The target was RAD52 motif-containing protein 1 from Percomorphaceae, possibly a single domain of it. Its site combined helical surfaces with neighbouring loops, one carrying a pair of aspartates.

Target sequence: MEAEVVDFRVPVESNKTVLVWDIPPTHGEAHIHAQLHAVFSSFGPVYLLKVSPNAPLHPPGFYALIKFFSAAHAAAAQRITDGRPLLDDSPLKTQ

Starting antibody Fv: VH: EVQLVESGGGLVQPGGSLRLSCAASGFDISGYRIHWVRQAPGKGLEWVASINASRGTTYYADSVKGRFTISADTSKNTAYLQMNSLRAEDTAVYYCARGSIGFSLTPAYWGQGTLVTVSS VL: DIQMTQSPSSLSASVGDRVTITCRASQSIDIFLAWYQQKPGKAPKLLIYSASRLQSGVPSRFSGSRSGTDFTLTISSLQPEDFATYYCQQAYSSPLTFGQGTKVEIK

The predicted pose of the binder on its target:
């Protein structure tokens, strides 16, 4: 199974999904996953959390998809986390 | 087991200097924010300084800015607080603490503290 | 700076009582609020993070809740080992700020 290249434009129909993008490569993938899981689980049950490295021709780093069971929880998570330096000193970028 | 052990406290005259150490074990400090929080005798908790050990970015309370310097040596898994131009109001137990994973501004694991007394 | 106003400053209660402690932020801090317990001569211990999330190893009689900028720590059935001072702390931005503390005394 090929790794899916994720377009940073989140599909309109996916209102239960939050995209976190432009994650710096300061820490390894497993550490980033633990950080995001702790943060996003605070808004409600998380169905899926996948951390992926950026495509080879892009700057090193990561992005993540977080799927909630509830659209309301996803909306709250996106609103509260966007722009906040939760993982490091850089503002978190969520959509 | 996550542990932090402070050392370097003691008695010092006003205007003097001390260097506190925070030796960490059970985790790599480069993955977390490290905080110094102090408590004057019989008083509440007051945040002093923080460091993002991986980036070296530092933050200070206004009351210590220009006098205290926080640093980290990731090869020794140790954070430091250099305290200069000490004043009587700096007298406190000094704790170091590690931020929570994902919640860097929530100190989760604390050392037992080291007492700093600034007195003539 | 974000001020955290904690009340009451002290209270006395009997074993088995339901105890509530409140903390008010001077501005919105969303969910970024923690609660700590400190016993005499000991370091603070994290009880609650993200306003309502229980730290690992903390008894389930402790709970946290939020309504706007008002936060509540509840001990559903006070135990003798719960004699301590409790602090709230906003984890929204630097400078980190704590409430003044609430001393809980067992009758």
């Amino acid at each position: 199974m090929e790794a899916e290249v994720v377009d940073f434009r989140v599909p309109v129909e996916s209102n239960k999904t939050v995209l976190v993008w432009d994650i710096p490569p300061t820490h390894g993938e497993a550490h980033i996953h633990a950080q995001l899981h702790a943060v996003f689980s605070s808004f409600g049950p998380v169905y899926l959390l996948k951390v992926s490295p950026n495509a080879p021709l892009h700057p090193p780093g990561f992005y993540a998809l977080i799927k909630f069971f509830s659209a309301a929880h996803a909306a709250a998570a996106q609103r509260i986390t966007d722009g906040r330096p939760l993982l490091d000193d850089s503002p978190l970028k969520t959509q | 087991e996550v542990q932090l052990v402070e050392s370097g406290g003691g008695l010092v005259q006003p205007g003097g200097s001390l260097r506190l150490s925070c030796a960490a074990s059970g985790f790599d400090i480069s993955g977390y924010r490290i905080h110094w929080v102090r408590q004057a005798p019989g008083k509440g908790l007051e945040w002093v300084a923080s460091i993002n050990a991986s980036r070296g970015t530092t933050y200070y309370a206004d009351s210590v800015k220009g006098r205290f310097t926080i640093s980290a040596d990731t090869s020794k898994n140790t954070a430091y607080l250099q305290m200069n131009s000490l004043r009587a109001e700096d007298t406190a137990v000094y704790y170091c603490a590690r931020g929570s994973i994902g919640f860097s501004l929530t100190p989760a694991y604390w050392g037992q503290g080291t007492l700093v007394t600034v007195s003539s | 700076d974000i001020q955290m106003t904690q009340s009451p400053s002290s209270l006395s209660a009997s074993v088995g009582d339901r105890v509530t402690i409140t903390c008010r932020a001077s501005q919105s801090i969303d969910i970024f609020l923690a609660w700590y317990q400190q016993k005499p001569g000991k370091a603070p211990k994290l009880l609650i993070y993200s306003a309502s999330r229980l730290q690992s190893g903390v008894p389930s009689r402790f709970s946290g809740s939020r309504s706007g900028t008002d936060f509540t720590l509840t001990i559903s059935s006070l135990q003798p080992e719960d004699f301590a001072t409790y602090y709230c702390q906003q984890a929204y931005s630097s400078p980190l700020t704590f409430g003044q503390g609430t001393k809980v005394e067992i009758k």

Numbering runs sequentially along each chain. Every structure and binding outcome here was computed, and none was measured. Each step was compared with the parent, the best design up to that point.

## Step 1: heavy-chain 31

Heavy-chain p.Gly31Leu replaced a glycine whose backbone hydrogen-bonded to target His31. The modelled interface improved, and the mutation was kept. Leucine preserved that bond and packed against target His27 and His31, probably supplying nonpolar surface that glycine lacked.

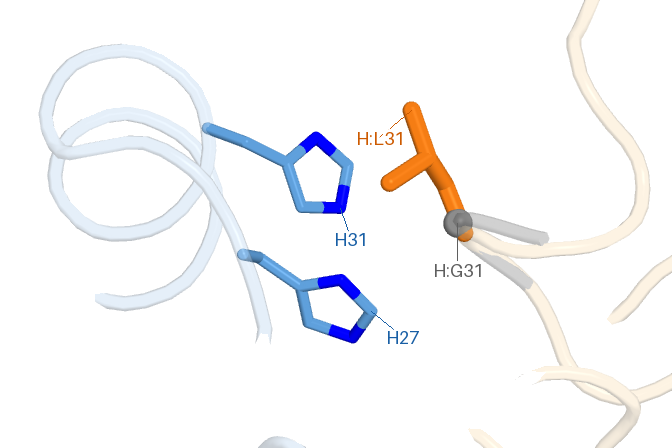
Heavy-chain p.Gly31Leu beside target His27 and His31, with the old side chain gray, the new orange and the target blue. Throughout, dashed lines are the polar contacts of just the one model drawn; the discussion ignores those that don't recur across predictions.

## Step 2: heavy-chain 52, 101 and 105

Heavy-chain p.Asn52Ser, p.Ile101Leu and p.Leu105Trp came together. Asparagine had hydrogen-bonded to target Asp89, isoleucine had contacted Ala34 and Gln35, and leucine had no consistent partner. The trio was predicted to be advantageous and joined the parent. Ser52 bonded to target Asp88, Leu101 also reached Ala38, and Trp105 bonded to the Pro85 and Asp88 backbone. Fuller engagement of the acidic loop may have helped.

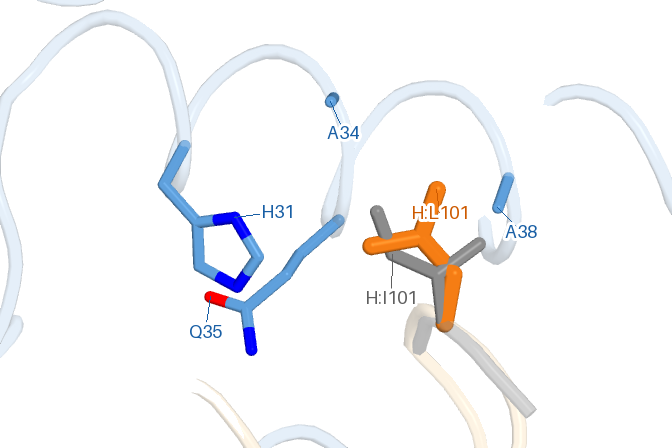
Heavy-chain p.Ile101Leu with target His31, Ala34, Gln35 and Ala38.

## Step 3: heavy-chain 54, 57 and 104

Heavy-chain p.Ser54Lys, p.Thr57Leu and p.Ser104Phe replaced hydroxyl-bearing residues. These had, respectively, grazed target Thr26, His27 and Asp88, hydrogen-bonded to Asp89, and bonded to the Leu86 and Asp88 backbone. The modelled interface deteriorated sharply, so the parent stayed. The new side chains all made contact, but without those bonds, and heavy-chain Arg33 lost its salt bridge to target Asp88. Added bulk may have disturbed the loop's fit.

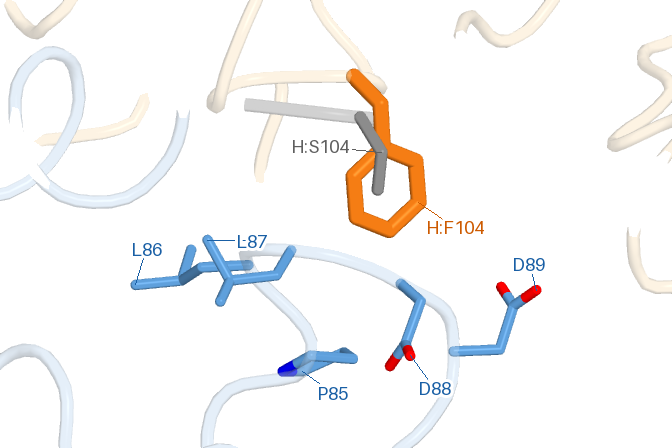
Heavy-chain p.Ser104Phe against target Pro85 through Asp89.

## Step 4: heavy-chain 32 and 103, light-chain 50

Heavy-chain p.Tyr32Phe and p.Phe103Leu changed residues resting on target His31 and Val39, while light-chain p.Ser50Asn changed one skimming Ser42. This set was expected to reduce affinity greatly and was dropped. Asn50 hydrogen-bonded to target Ser42, but Phe32 only brushed His31 and Leu103 left Val39. Poorer helix packing was a plausible cause.

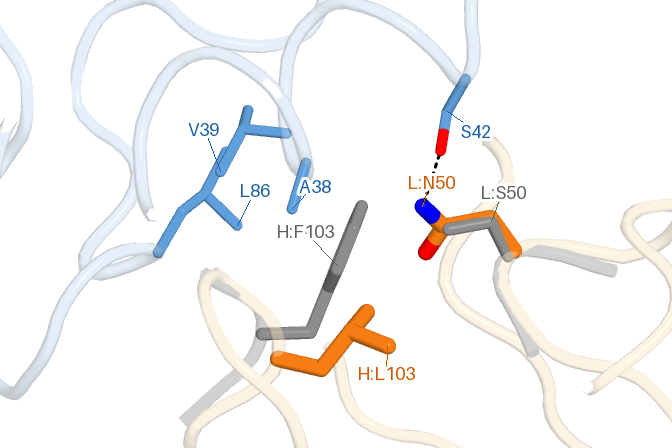
Heavy-chain p.Phe103Leu and light-chain p.Ser50Asn near target Ala38, Val39, Ser42 and Leu86.

## Step 5: heavy-chain 32, light-chain 30, 53 and 94

Heavy-chain p.Tyr32Phe, beside target His31, accompanied light-chain p.Asp30Glu, p.Arg53Ile and p.Ser94Thr. Aspartate had formed a salt bridge with target Arg79, arginine had leaned on Ser42, and serine had no regular contact. The modelled interaction got stronger, and all four were retained. Glu30 kept the bridge and reached target Ile80, while the others matched their predecessors' contacts. No single mutation could be credited, but Phe32 alone now seemed an unlikely explanation for step 4.

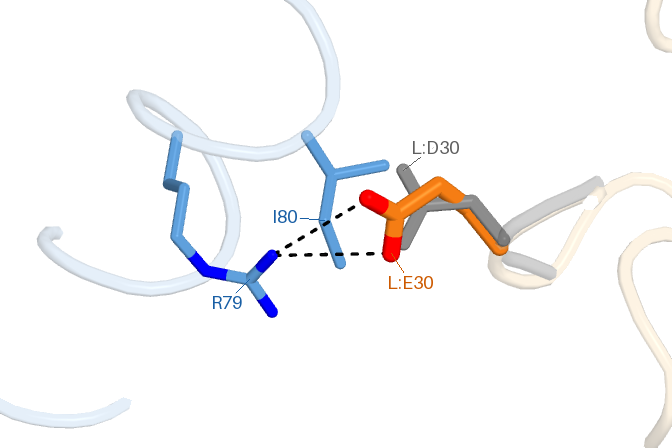
Light-chain p.Asp30Glu beside target Arg79 and Ile80.

## Step 6: light-chain 30

Light-chain p.Glu30Ser removed the side chain contacting target Arg79 and Ile80. It was predicted to be tolerated, with no clear gain, so glutamate remained. Serine lost the salt bridge and scarcely reached target Ile80. The bridge apparently contributed little, as is common when water competes for charged groups.

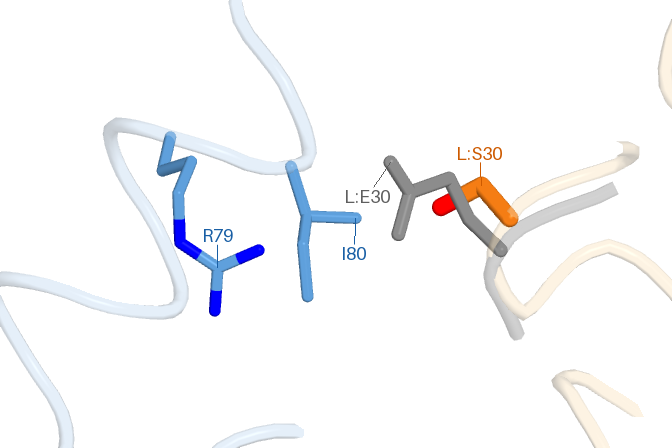
Light-chain p.Glu30Ser with target Arg79 and Ile80.

## Step 7: light-chain 32

Light-chain p.Phe32Ile replaced a ring lying against target Ile80, Arg84 and Leu86. The design was about level by the score, and the parent stood. Isoleucine held only target Arg84, while heavy-chain hydrogen bonds rearranged. A smaller hydrophobic residue seemed sufficient, perhaps with compensation elsewhere.

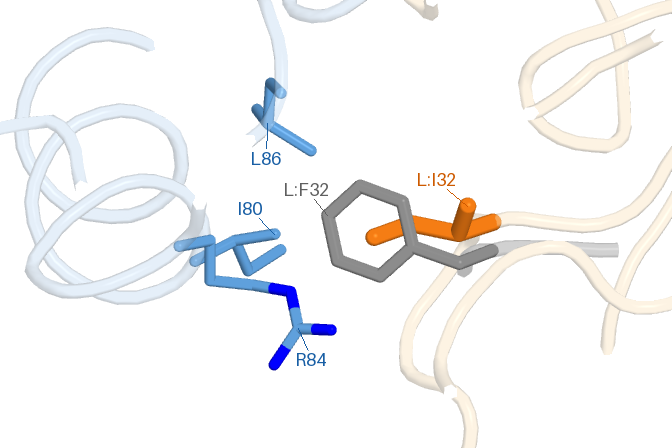
Light-chain p.Phe32Ile with target Ile80, Arg84 and Leu86.

## Step 8: heavy-chain 30, 54 and 102

Heavy-chain p.Ser30Val and p.Ser54Arg altered hydrogen-bond partners of target His27, and p.Gly102His replaced a glycine lightly touching Gln35, Val39, Leu86 and Leu87. The combination was predicted to be severely damaging and was discarded. No reliable binding arrangement emerged, so new contacts could not be read. Histidine may have crowded the target helix.

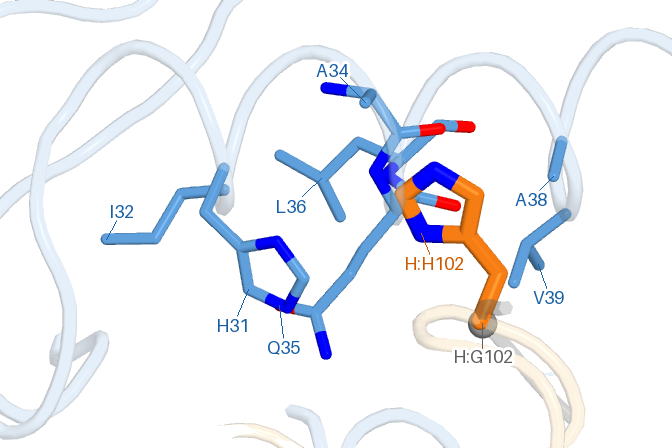
Heavy-chain p.Gly102His overlaid on the parent's pose, near target Ala34, Gln35, Ala38 and Val39.

## Step 9: heavy-chain 31, 103 and 104

Heavy-chain p.Leu31Tyr, p.Phe103Met and p.Ser104Val changed residues contacting, respectively, target His27 and His31, Val39, and the Leu86 and Asp88 backbone. The result was inferior by the score and was not kept. Tyr31 and Met103 still packed against the same partners, and Val104 met target Leu87 and Asp88. The backbone bond to target His31 vanished, as did heavy-chain Phe32's contact there, suggesting a poorer fit around that histidine.

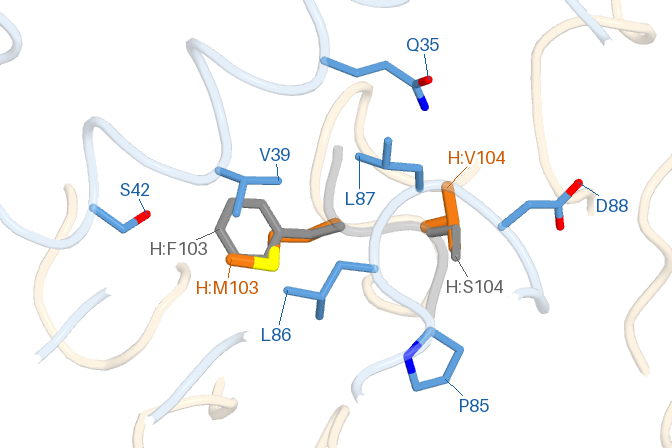
Heavy-chain p.Ser104Val and p.Phe103Met near target Val39 and Pro85 through Asp88.

## Step 10: heavy-chain 30, 100 and 104

Heavy-chain p.Ser30Asp, p.Ser100Ala and p.Ser104Pro replaced serines. The first had bonded through its backbone to target His27, the second had no lasting contact, and the third had bonded to the Leu86 and Asp88 backbone. Together they were expected to enhance affinity, and they were carried forward. Asp30 kept its bond, Ala100 remained out of contact, and Pro104 packed against target Leu86 and Asp88. Serine's bonds there were thus dispensable; proline may have stiffened the antibody loop in a suitable shape.

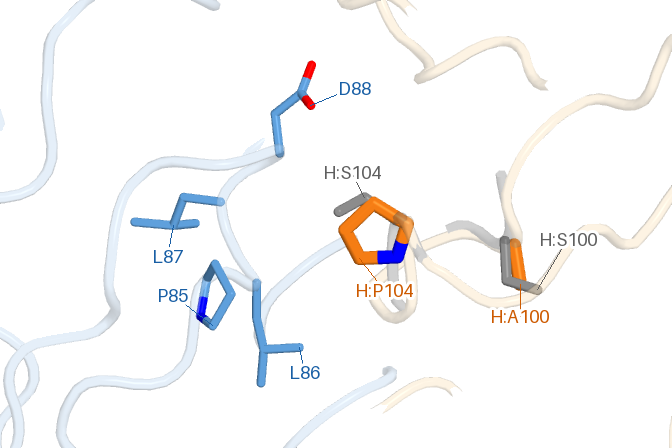
Heavy-chain p.Ser104Pro and p.Ser100Ala near target Pro85 through Asp88.

## Step 11: heavy-chain 31 and 104, light-chain 30

Heavy-chain p.Leu31Gly and p.Pro104Ser, with light-chain p.Glu30Asp, restored starting residues. The outgoing side chains had contacted target His27 and His31, Leu86 and Asp88, and Arg79 and Ile80, respectively. The modelled interaction got weaker, leaving the parent unchanged. Ser104 regained its hydrogen bonds, but the histidine packing and the salt bridge to target Arg79 disappeared. Given steps 1 and 6, the packing probably mattered more than the bridge.

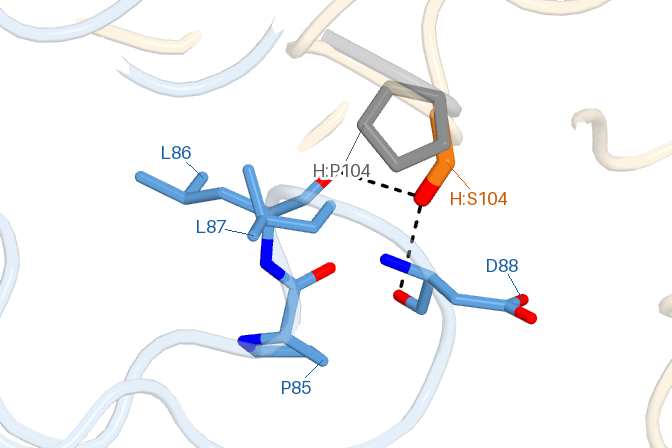
Heavy-chain p.Pro104Ser beside target Pro85 through Asp88.

## Step 12: light-chain 92

Light-chain p.Tyr92Trp enlarged a residue that packed against target Arg84 and bonded to it through its backbone. The modelled interface was essentially unchanged, and tyrosine stayed. Tryptophan made the same contacts, so the larger ring apparently added nothing.

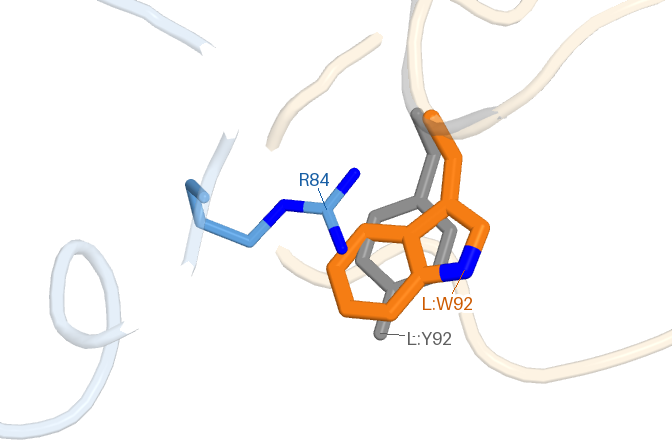
Light-chain p.Tyr92Trp against target Arg84.

## Step 13: heavy-chain 31 and 55, light-chain 32 and 50

Heavy-chain p.Leu31Ile and p.Arg55Glu joined light-chain p.Phe32Asp and p.Ser50Ile. The old residues had engaged, in order, target His27 and His31, Asp88 through Ser90, the Ile80–Arg84–Leu86 patch, and Ser42. Predicted affinity fell steeply, and the set was rejected. The complex could not be modelled with confidence. Likely problems were glutamate facing the target's aspartates and aspartate meeting a partly hydrophobic patch.

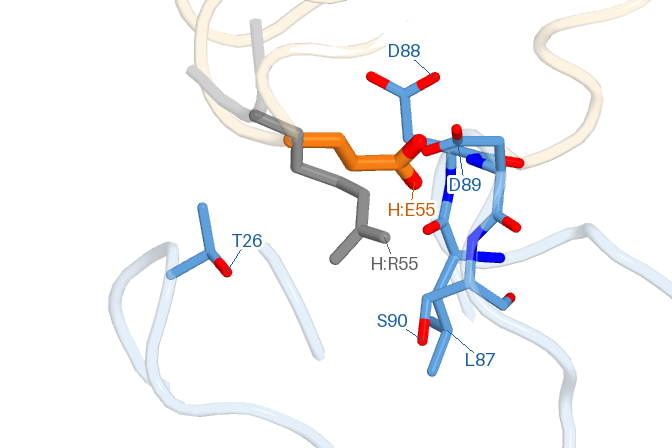
Heavy-chain p.Arg55Glu overlaid on the parent's pose, near target Asp88, Asp89 and Ser90.

## Step 14: heavy-chain 33 and 101–103

Heavy-chain p.Arg33Leu, p.Leu101Asn, p.Gly102His and p.Phe103Tyr were combined. Arginine had formed salt bridges with target Asp88 and Asp89, and the others had lain along the helix from Ala34 to Val39. Far inferior by the score, this design was set aside. Its placement on the target was uncertain. Lost charge pairing could have contributed, as could crowding by heavy-chain His102, shared with step 8.

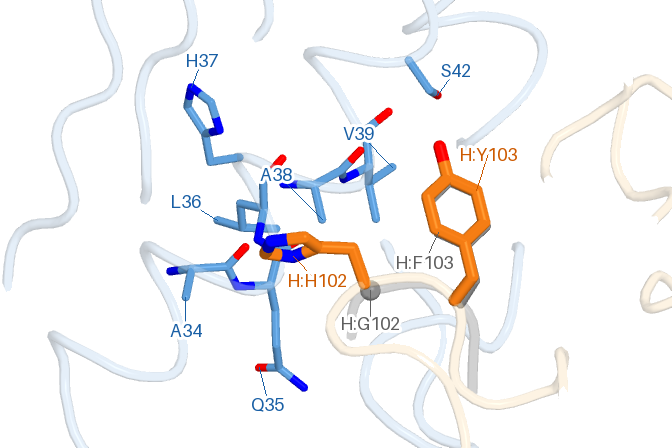
Heavy-chain p.Gly102His and p.Phe103Tyr overlaid on the parent's pose, along target Ala34 through Val39 and Ser42.

## Step 15: heavy-chain 57, light-chain 32 and 53

Heavy-chain p.Thr57Leu changed a hydrogen-bond partner of target Asp89. Light-chain p.Phe32Ser and p.Ile53Pro changed residues covering the Ile80–Arg84–Leu86 patch and Ser42. The modelled interface deteriorated markedly, and the parent was retained. Leu57 touched target Asp89 without bonding, heavy-chain Arg55 lost its salt bridge there, and both light-chain replacements made only glancing contact. Weakening both regions probably explained the decline.

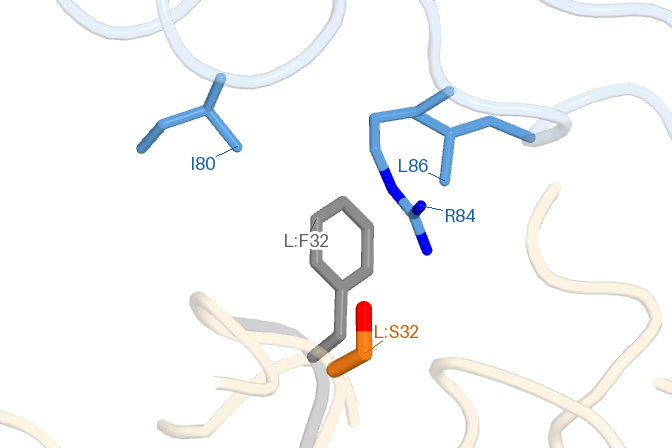
Light-chain p.Phe32Ser with target Ile80, Arg84 and Leu86.

## What the predictions favored

The best design came from step 10 and combined the mutations of steps 1, 2, 5 and 10. It was far superior to the start by the score, with a confidently predicted interface.

Final sequence: VH: EVQLVESGGGLVQPGGSLRLSCAASGFDIDLFRIHWVRQAPGKGLEWVASISASRGTTYYADSVKGRFTISADTSKNTAYLQMNSLRAEDTAVYYCARGALGFPWTPAYWGQGTLVTVSS VL: DIQMTQSPSSLSASVGDRVTITCRASQSIEIFLAWYQQKPGKAPKLLIYSASILQSGVPSRFSGSRSGTDFTLTISSLQPEDFATYYCQQAYSTPLTFGQGTKVEIK

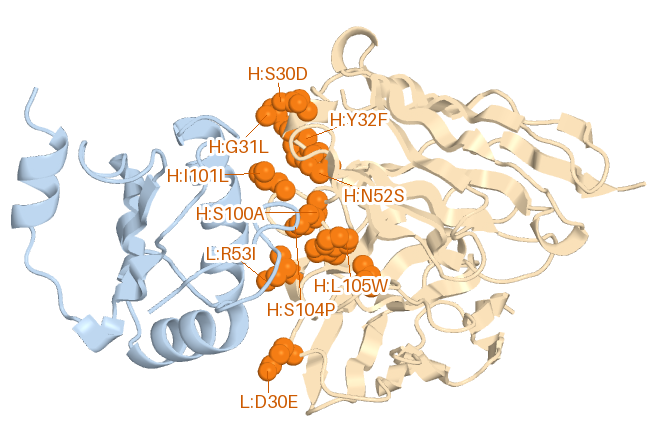
The final complex, with the target pale blue, the antibody pale orange and side chains differing from the start as orange spheres.

The predictions favored surrounding target Asp88 and Asp89 with positive charges and hydrogen-bond donors: heavy-chain Arg33, Arg55, Ser52, Thr57 and Tyr59. Heavy-chain Pro104 and Trp105 fitted against the same loop. Heavy-chain Leu31, packed against target His27 and His31, was the only gain isolated by a single mutation. Target Ala34, Gln35 and Val39 suited hydrophobic heavy-chain Leu101 and Phe103, with glycine between them. Light-chain 32 accepted phenylalanine or isoleucine, 92 accepted tyrosine or tryptophan, and 30 did not need a charge.

Although tested only in combinations, the changes the predictions disfavored were removing the heavy-chain arginines, long basic residues at heavy-chain 54, leucine at 57, histidine at 102, replacing Phe103, phenylalanine or valine at 104, and small polar or acidic residues at light-chain 32.